Client: Which surface of the target does this binder cover? The target is a polymerase nucleotidyl transferase domain-containing protein from Bacteria, and the binder is a nanobody. I number each chain sequentially from its first residue.
Target: MNTKLKSLLEELKAGLQSRHGSRLHGVYLYGSYARDEESRDSDVDVLIVLDAIPSYAAEVDRTGALIAALSLKYSVSISRVFVSQRDWTQGQSPFLLNAREEAIAA
Starting binder: QVQLQESGGGLVQPGGSLRLSCAASGSVSSIYATGWYRQPPGKQREWVATIDKDGIIDYADSVKGRFAISRDNAKNTVYLQMNDLKPEDTAVYYCNAYTEYKQSWGQGTQVTVSS

A model of the two together, with the target as the first chain:
């Protein structure tokens, strides 16, 4: 993991911790950056684990400013997904199965 | 969509000041953050400063203490106050507005710092 990506993920995790507190159970890098297969146009794919997600749209709105500011600062496109702790540990979708195999804790 | 118009560039002597403006129109309520970038002659575009929807501000190290970003929500305009200008600040300055999945760039405004 290069220095730029490491700094980005540290700032992101700190910002999420400030916003979510005890609801935040983890922040994970997945996708091409986690596999060291990224290109110039690859998104930084981030998976955010919360206690529960009663409204996905509310979480998108709550974190939008943070994601946007870091995307601008680091000149990357950050793609994020929210996952409940239950789904992260127990979910069987193809997405979750693949993400758990490759994820790197931020 | 969001349209951006920069203004306020010009020629200034070292030690001088300029204030750049970035006026936004269109779907301005969708903006999560606005940033300033610059492209010096013969160099890559570099990040300068960001202000997000919640008012959190960050600066590149090269401009801290000399530049100040601010926002006037009534005018949908983000400003960059540039003080103690140096020849190395010479660049085309761009603003960028970030929505959830899309960035919008302005066309840029030239700042030249020269004796």

Consultant: It covers mostly one helical stretch of the target, G64 to Y74, with E11 and R19 on another helical part and R80 on a strand nearby. The stretch is lined with small alanines, A65, A68 and A69, and then L72 and K73. From the binder, Y32 and A33 in CDR1 rest against the alanines, as do T50 and D52 in CDR2. N96 in CDR3 meets L72, and Y98 reaches A68, S71 and L72. In the framework, Y37 also meets L72 and W47 covers K73. Two acids pair with target bases: D58 with K73, though close to the like-charged E11, and E100 with R80. All of this, and every effect on binding we discuss, is computed from modeled structures and has not been tested by experiment.

Client: In the first trial, would you be able to tell me whether Y32→S/D52→N/D58→I damages the interface between this binder and the target?

Consultant: Yes, binding likely suffers, and by a large margin, so the starting design stays the best design so far. Y32 lay against G64, A65 and A68, D52 against A65, and D58 paired with K73. The variant's model settles on no reliable placement, so its new contacts can't be read. One plausible factor is that isoleucine has no charge to offer K73, but the three mutations can't be separated.

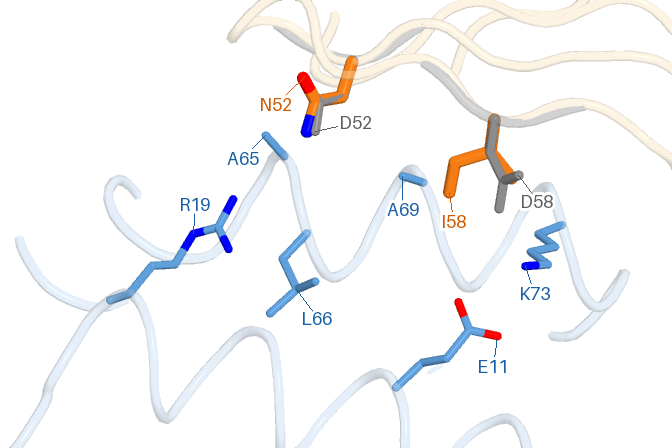
Close-up of D58→I and D52→N laid onto the earlier pose, old side chains gray and new ones orange, with E11, A65, A69 and K73 among the target residues in blue. The close-ups each come from a single predicted structure, whose polar contacts are dashed; the text counts only contacts that most of the models share.

Client: Next, does the Y32→K/K53→R variant hold on to the target more tightly?

Consultant: Seemingly yes; the predictions rank it better, and it becomes the best design so far. K32 in CDR1 keeps contact with A68 but gives up G64 and A65. In CDR2, K53 only grazed D61 and A65, and R53 grazes A65 alone. Elsewhere, Y37 gains a hydrogen bond to the backbone of K73, while Y98 loses one to S71. These contacts don't clearly explain the gain, and the pair was tried together.

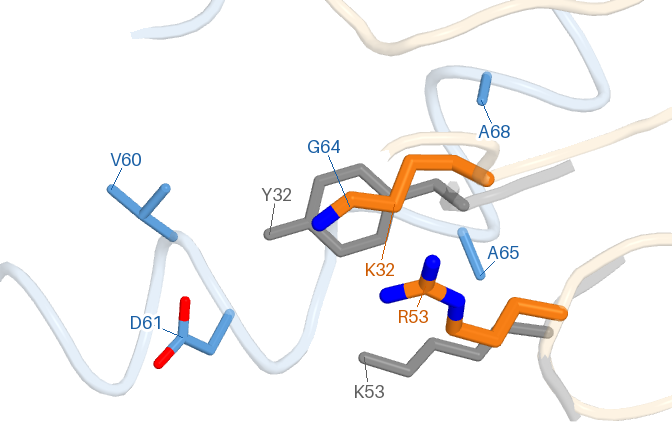
Close-up of Y32→K and K53→R near D61, G64, A65 and A68 of the target.

Client: Assess whether A33→Q/T50→N/D52→N damages binding to the target.

Consultant: It does; binding is predicted to suffer heavily, and the mutations are dropped. A33 in CDR1 sat against A68 and A69, T50 against A69, and D52 against A65. With all three changed, the model finds no dependable position on the target. A long, polar glutamine probably fits poorly against small, nonpolar alanines, though the trial doesn't show which mutation matters most.

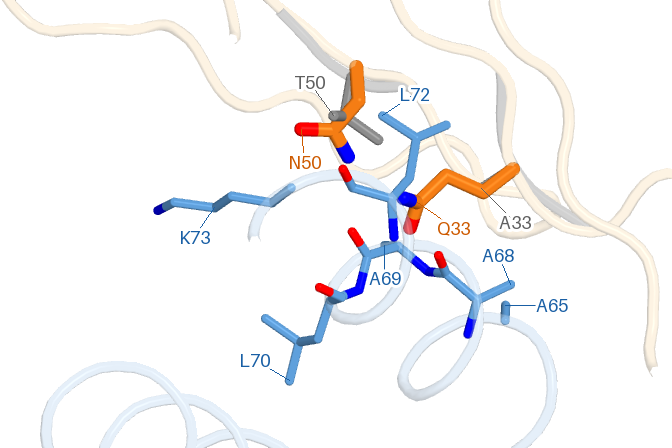
Close-up of A33→Q and T50→N laid onto the earlier pose, near A65, A68, A69 and L72 of the target.

Client: Would you be able to tell me whether D58→E/N96→S/Y98→G damages the interface?

Consultant: No, binding likely holds at about the same level, and the best design so far is kept. E58 remains near E11 but no longer pairs with K73. In CDR3, S96 has only a marginal contact with L72, and G98 has little left beyond the edge of A68. K32 also leaves A68, and Y37 loses its bond to the backbone of K73. Against that, E100 now reaches G64, I67 and A68, which may offset the losses.

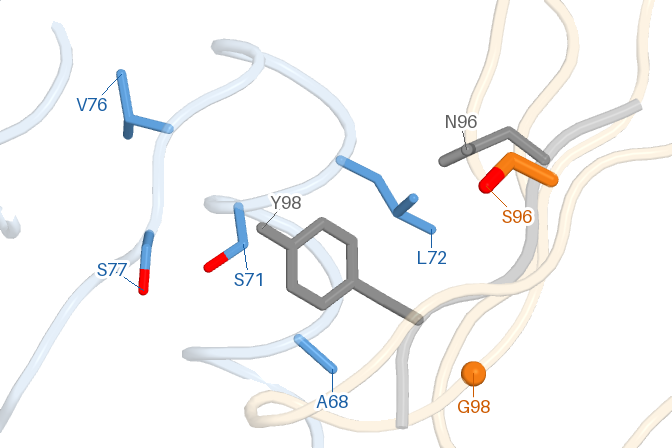
Close-up of Y98→G and N96→S near A68, S71 and L72 of the target.

Client: Does the Q103→K variant hold on more tightly?

Consultant: Seemingly not; its predicted grip stays similar, and the mutation is not carried forward. Q103, in CDR3, had no steady partner on the target. K103 lies against L72, but N96 loses its own contact with that leucine. One contact seems to have been traded for another, which would fit a result with no clear change.

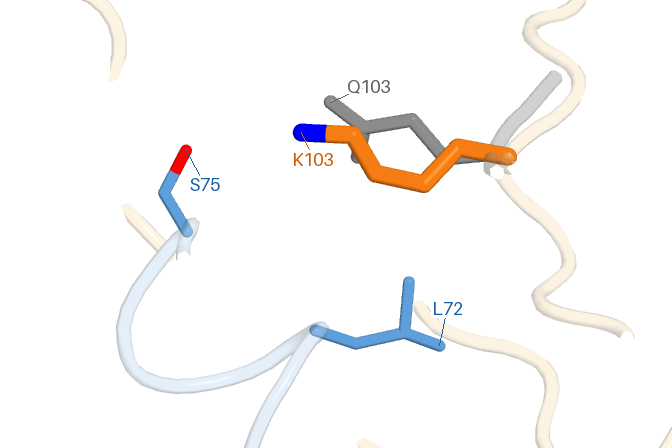
Close-up of Q103→K near L72 and S75 of the target.

Client: Assess whether G35→R/D52→E/R53→F damages binding.

Consultant: It does; a large loss is predicted, and the best design so far stands. G35 in CDR1 came only slightly near L72, D52 lay against A65, and R53 skimmed A65. The changed binder has no trustworthy modeled placement. Putting a large, charged arginine where glycine has no side chain may crowd the area by L72, but the other two mutations could share the blame.

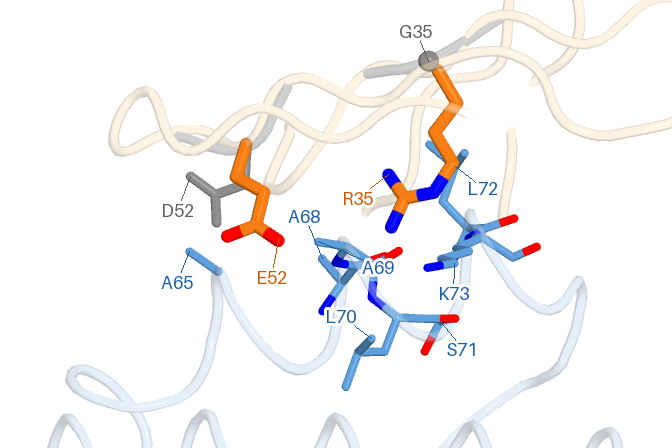
Close-up of D52→E and G35→R laid onto the earlier pose, near A65, A69, L72 and K73 of the target.

Client: Would you be able to tell me whether A33→N/R53→K/Y98→L damages the interface?

Consultant: Yes, binding likely suffers, again by a lot, and nothing is carried forward. A33 lay against A68 and A69, R53 was at the margin of A65, and Y98 covered A68, S71 and L72. The model can't place this variant reliably. Asparagine, like glutamine in the earlier trial, brings a larger polar group to the alanines, a likely but unproven cause.

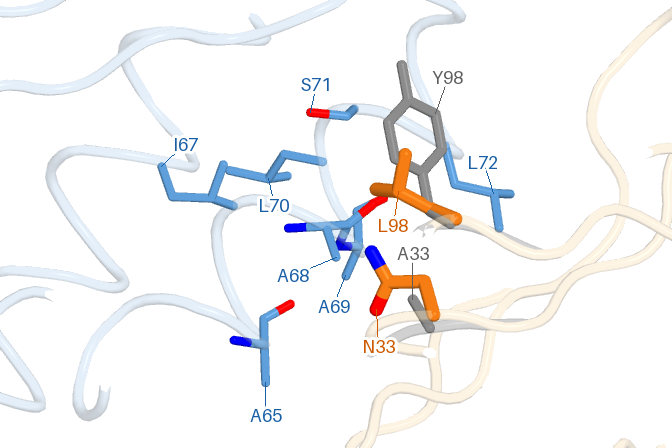
Close-up of Y98→L and A33→N laid onto the earlier pose, near A68, A69, S71 and L72 of the target.

Client: Does the T34→V/E100→Q variant grip the target more tightly?

Consultant: Seemingly not; its predicted grip loosens greatly, so the best design so far is unchanged. Position 34, in CDR1, has the same faint contact with L72 before and after. E100 made a salt bridge with R80, whereas Q100 only brushes V60 and R80. Y37 also loses its bond to the backbone of K73. Glutamine is close in size to glutamate but carries no charge, so the lost salt bridge is a reasonable suspect.

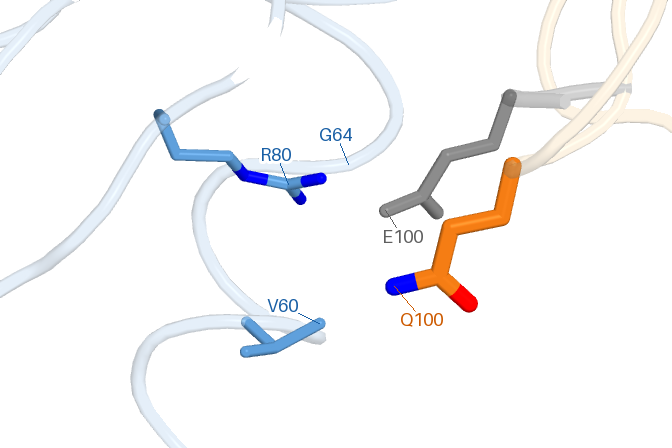
Close-up of E100→Q near V60, G64 and R80 of the target.

Client: Assess whether T34→F/E100→Q damages binding to the target.

Consultant: It does; binding is expected to be far weaker, and the variant is set aside. F34 still has only a light contact with L72, and Q100 again lacks the salt bridge with R80, keeping just a slight touch on V60. Q103 picks up L72, but D54 in CDR2 loses its salt bridge with R19. Two charge pairs are gone, which may explain the drop. E100→Q is common to both of these trials, yet it has not been tested alone.

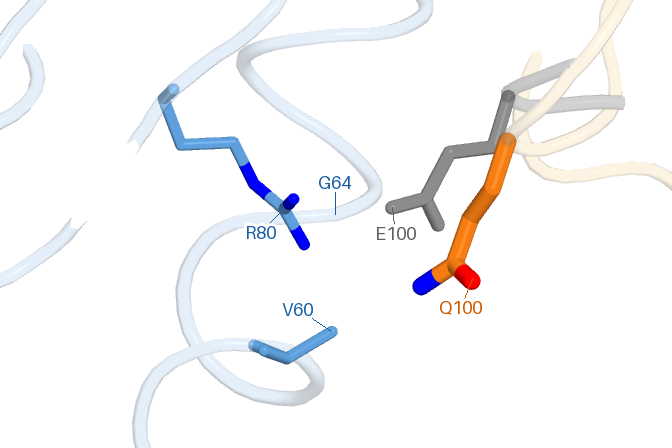
Close-up of E100→Q, here alongside T34→F, near V60, G64 and R80 of the target.

Client: Would you be able to tell me whether N96→E/E100→F damages the interface?

Consultant: Yes, binding likely suffers severely, and the best design so far remains in place. N96 rested on L72 and E100 paired with R80. The variant has no well-defined modeled position. Glutamate sets a charge beside a greasy leucine, and phenylalanine can't form a salt bridge with R80. Either could contribute, and the trial doesn't separate them.

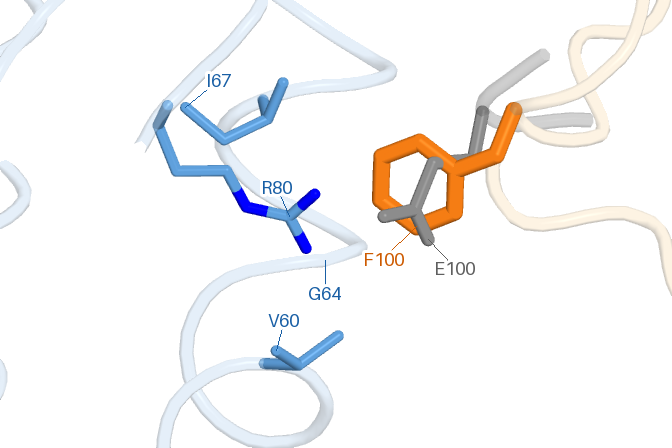
Close-up of E100→F near V60, G64, I67 and R80 of the target.

Client: Does the T50→N/N96→I/Q103→K variant hold on more tightly?

Consultant: Seemingly yes; it is predicted to bind better, and all three mutations enter the best design so far. T50 touched A69; N50 hydrogen-bonds to the backbone of A69 and also meets L72. I96 stays on L72, and K103 comes marginally close to S75. Nonpolar isoleucine should suit L72 better than asparagine does. Q103→K alone made little difference earlier, but credit for the gain is still shared here.

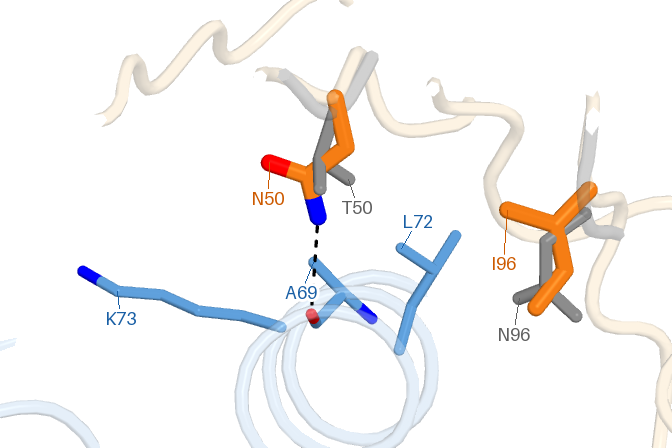
Close-up of T50→N and N96→I near A69, L72 and K73 of the target.

Client: Assess whether N50→T, which restores the original residue, damages binding.

Consultant: It doesn't; binding is predicted to be stable, and N50 stays in the best design so far. T50 goes back to resting on A69, without the bond to that residue's backbone or the contact with L72. Those extra contacts of N50 therefore seem to add little, which makes N50 an unlikely main source of the previous gain.

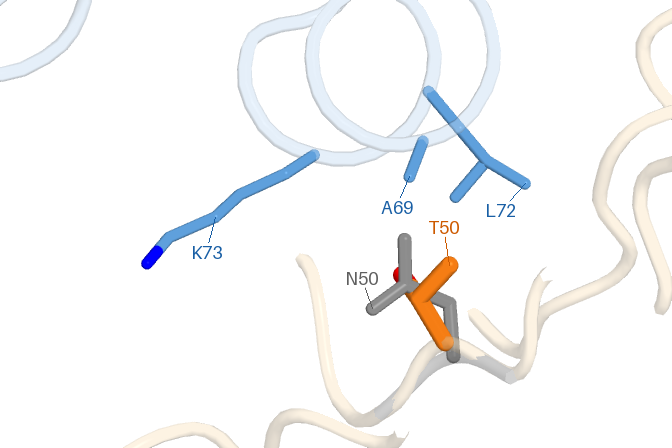
Close-up of N50→T near A69, L72 and K73 of the target.

Client: Would you be able to tell me whether A33→S/N50→T damages the interface?

Consultant: Yes, binding likely suffers, with a large predicted drop, and neither mutation is kept. A33 touched A68 and A69, while N50 met A69 and L72. The model no longer gives a firm placement. Since N50→T alone was neutral in this same design, A33→S is the probable culprit. Serine is only a little larger than alanine, so its polarity beside the alanines may be what hurts.

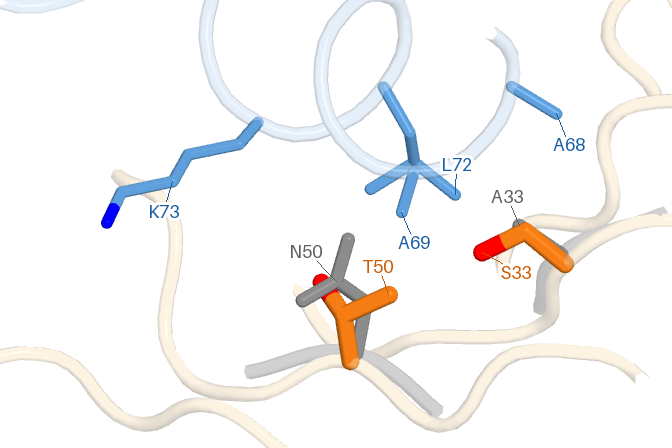
Close-up of A33→S and N50→T near A68, A69 and L72 of the target.

Client: Does the K32→M/G35→M variant hold on to the target more tightly?

Consultant: Seemingly not; its grip is predicted to loosen greatly, and the best design so far is retained. K32 was against A68, and G35 was just within reach of L72. With both changed, no placement can be trusted. Methionine removes the charge at 32 and adds bulk at 35, as arginine did before. The bulk is a fair suspect, but the two effects remain tangled.

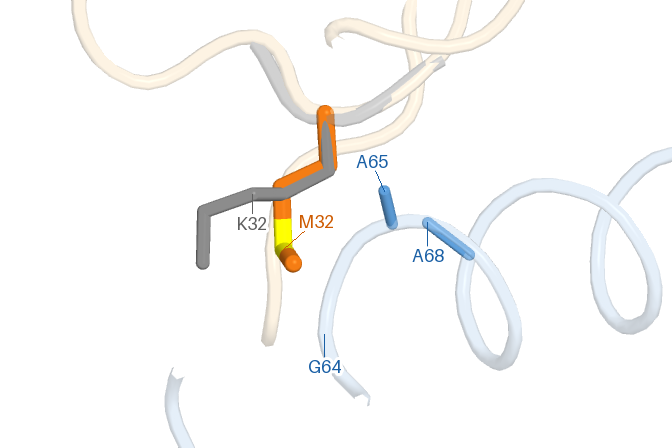
Close-up of K32→M laid onto the earlier pose, near G64, A65 and A68 of the target.

Client: Assess whether Y98→M damages binding to the target.

Consultant: It doesn't; binding is predicted to improve, and M98 joins the best design so far. Y98 in CDR3 lay over A68 and S71. M98 keeps A68 and exchanges S71 for L72, while N50 loses its hydrogen bond to the backbone of A69. A flexible, nonpolar side chain plausibly suits the alanine and leucine. This mutation was made alone, so the predicted gain belongs to it.

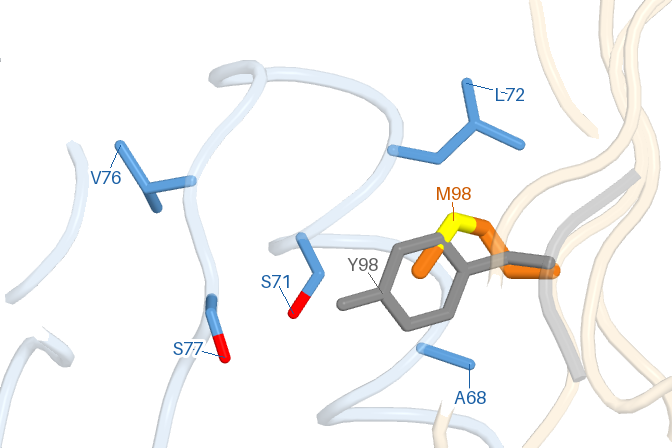
Close-up of Y98→M near A68, S71 and L72 of the target.

Client: Would you be able to tell me whether R53→K damages the interface?

Consultant: No, binding likely holds, with no meaningful difference, and R53 remains in the best design so far. Either residue makes only a glancing contact with A65. Both are long and positively charged, so a similar result is unsurprising.

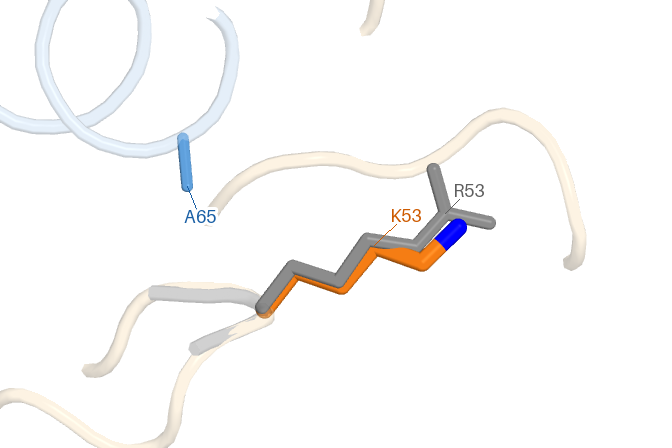
Close-up of R53→K near A65 of the target.

Client: Does the R53→K/D54→Y/I96→E variant hold on more tightly?

Consultant: Seemingly not; a much looser grip is predicted, and the best design so far is unchanged. D54 made a salt bridge with R19, and I96 lay on L72. The variant has no reliable modeled placement. R53→K was neutral alone, so suspicion falls on the other two: tyrosine can't replace the acid's charge opposite R19, and glutamate puts a charge against L72. Their shares can't be told apart.

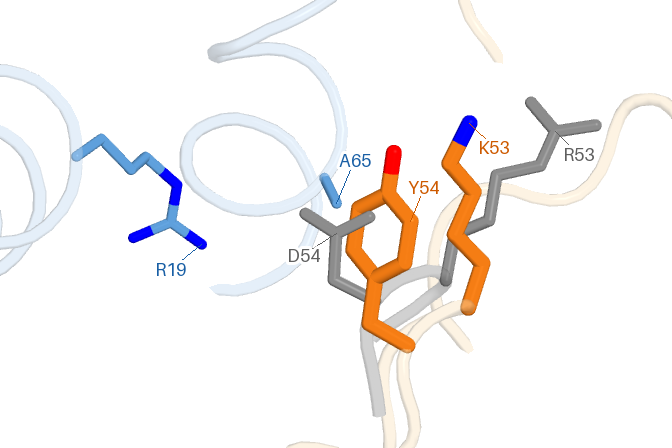
Close-up of D54→Y and R53→K near R19 and A65 of the target.

Client: Which design comes out best overall?

Consultant: The one that took in Y98→M. Relative to the start it carries Y32→K, T50→N, K53→R, N96→I, Y98→M and Q103→K, and it is predicted to bind far better.
Best design: QVQLQESGGGLVQPGGSLRLSCAASGSVSSIKATGWYRQPPGKQREWVANIDRDGIIDYADSVKGRFAISRDNAKNTVYLQMNDLKPEDTAVYYCIAMTEYKKSWGQGTQVTVSS

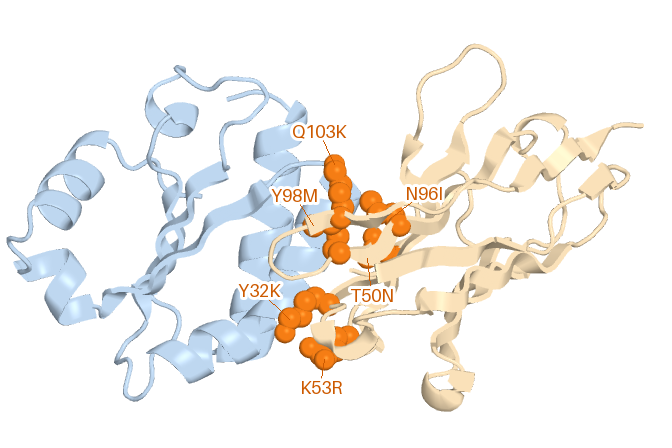
The whole complex of the best design, target pale blue and binder pale orange, with the side chains that differ from the start as orange spheres.

Client: So what does this target want from a binder?

Consultant: The predictions favor a small, nonpolar residue at 33, facing A68 and A69. Alanine serves there, while serine, asparagine and glutamine all appeared in variants that fell far behind, and serine is the best isolated of them. Around L72, they favor nonpolar side chains: methionine at 98, clearly, and isoleucine at 96, probably. Glutamate at 96 is best avoided, though it was only tried in company. Y37 and W47, never changed, also cover L72 and K73.

The charged edges call for acids. E100 faces R80, D54 faces R19 and D58 faces K73. Losing the acid at 100 or 54 went with large predicted losses, always alongside other mutations. Position 58 is less certain, since glutamate was tolerated in one combination without its salt bridge. D52, against A65, is also safest kept, though its replacements were never tested alone.

At 32, lysine came in with a gain, while serine and methionine appeared only in failing groups. Glycine at 35 is prudent, since both bulky replacements sat in variants that did badly. Some positions leave more freedom: threonine and asparagine are about equal at 50, as are lysine and arginine at 53. Lysine at 103 was neutral alone, though in the best design it is modeled with a hydrogen bond to S75. In short, the predictions favor nonpolar contacts along the helix, acids opposite the target's bases, and no polar or bulky additions where the binder meets the alanines.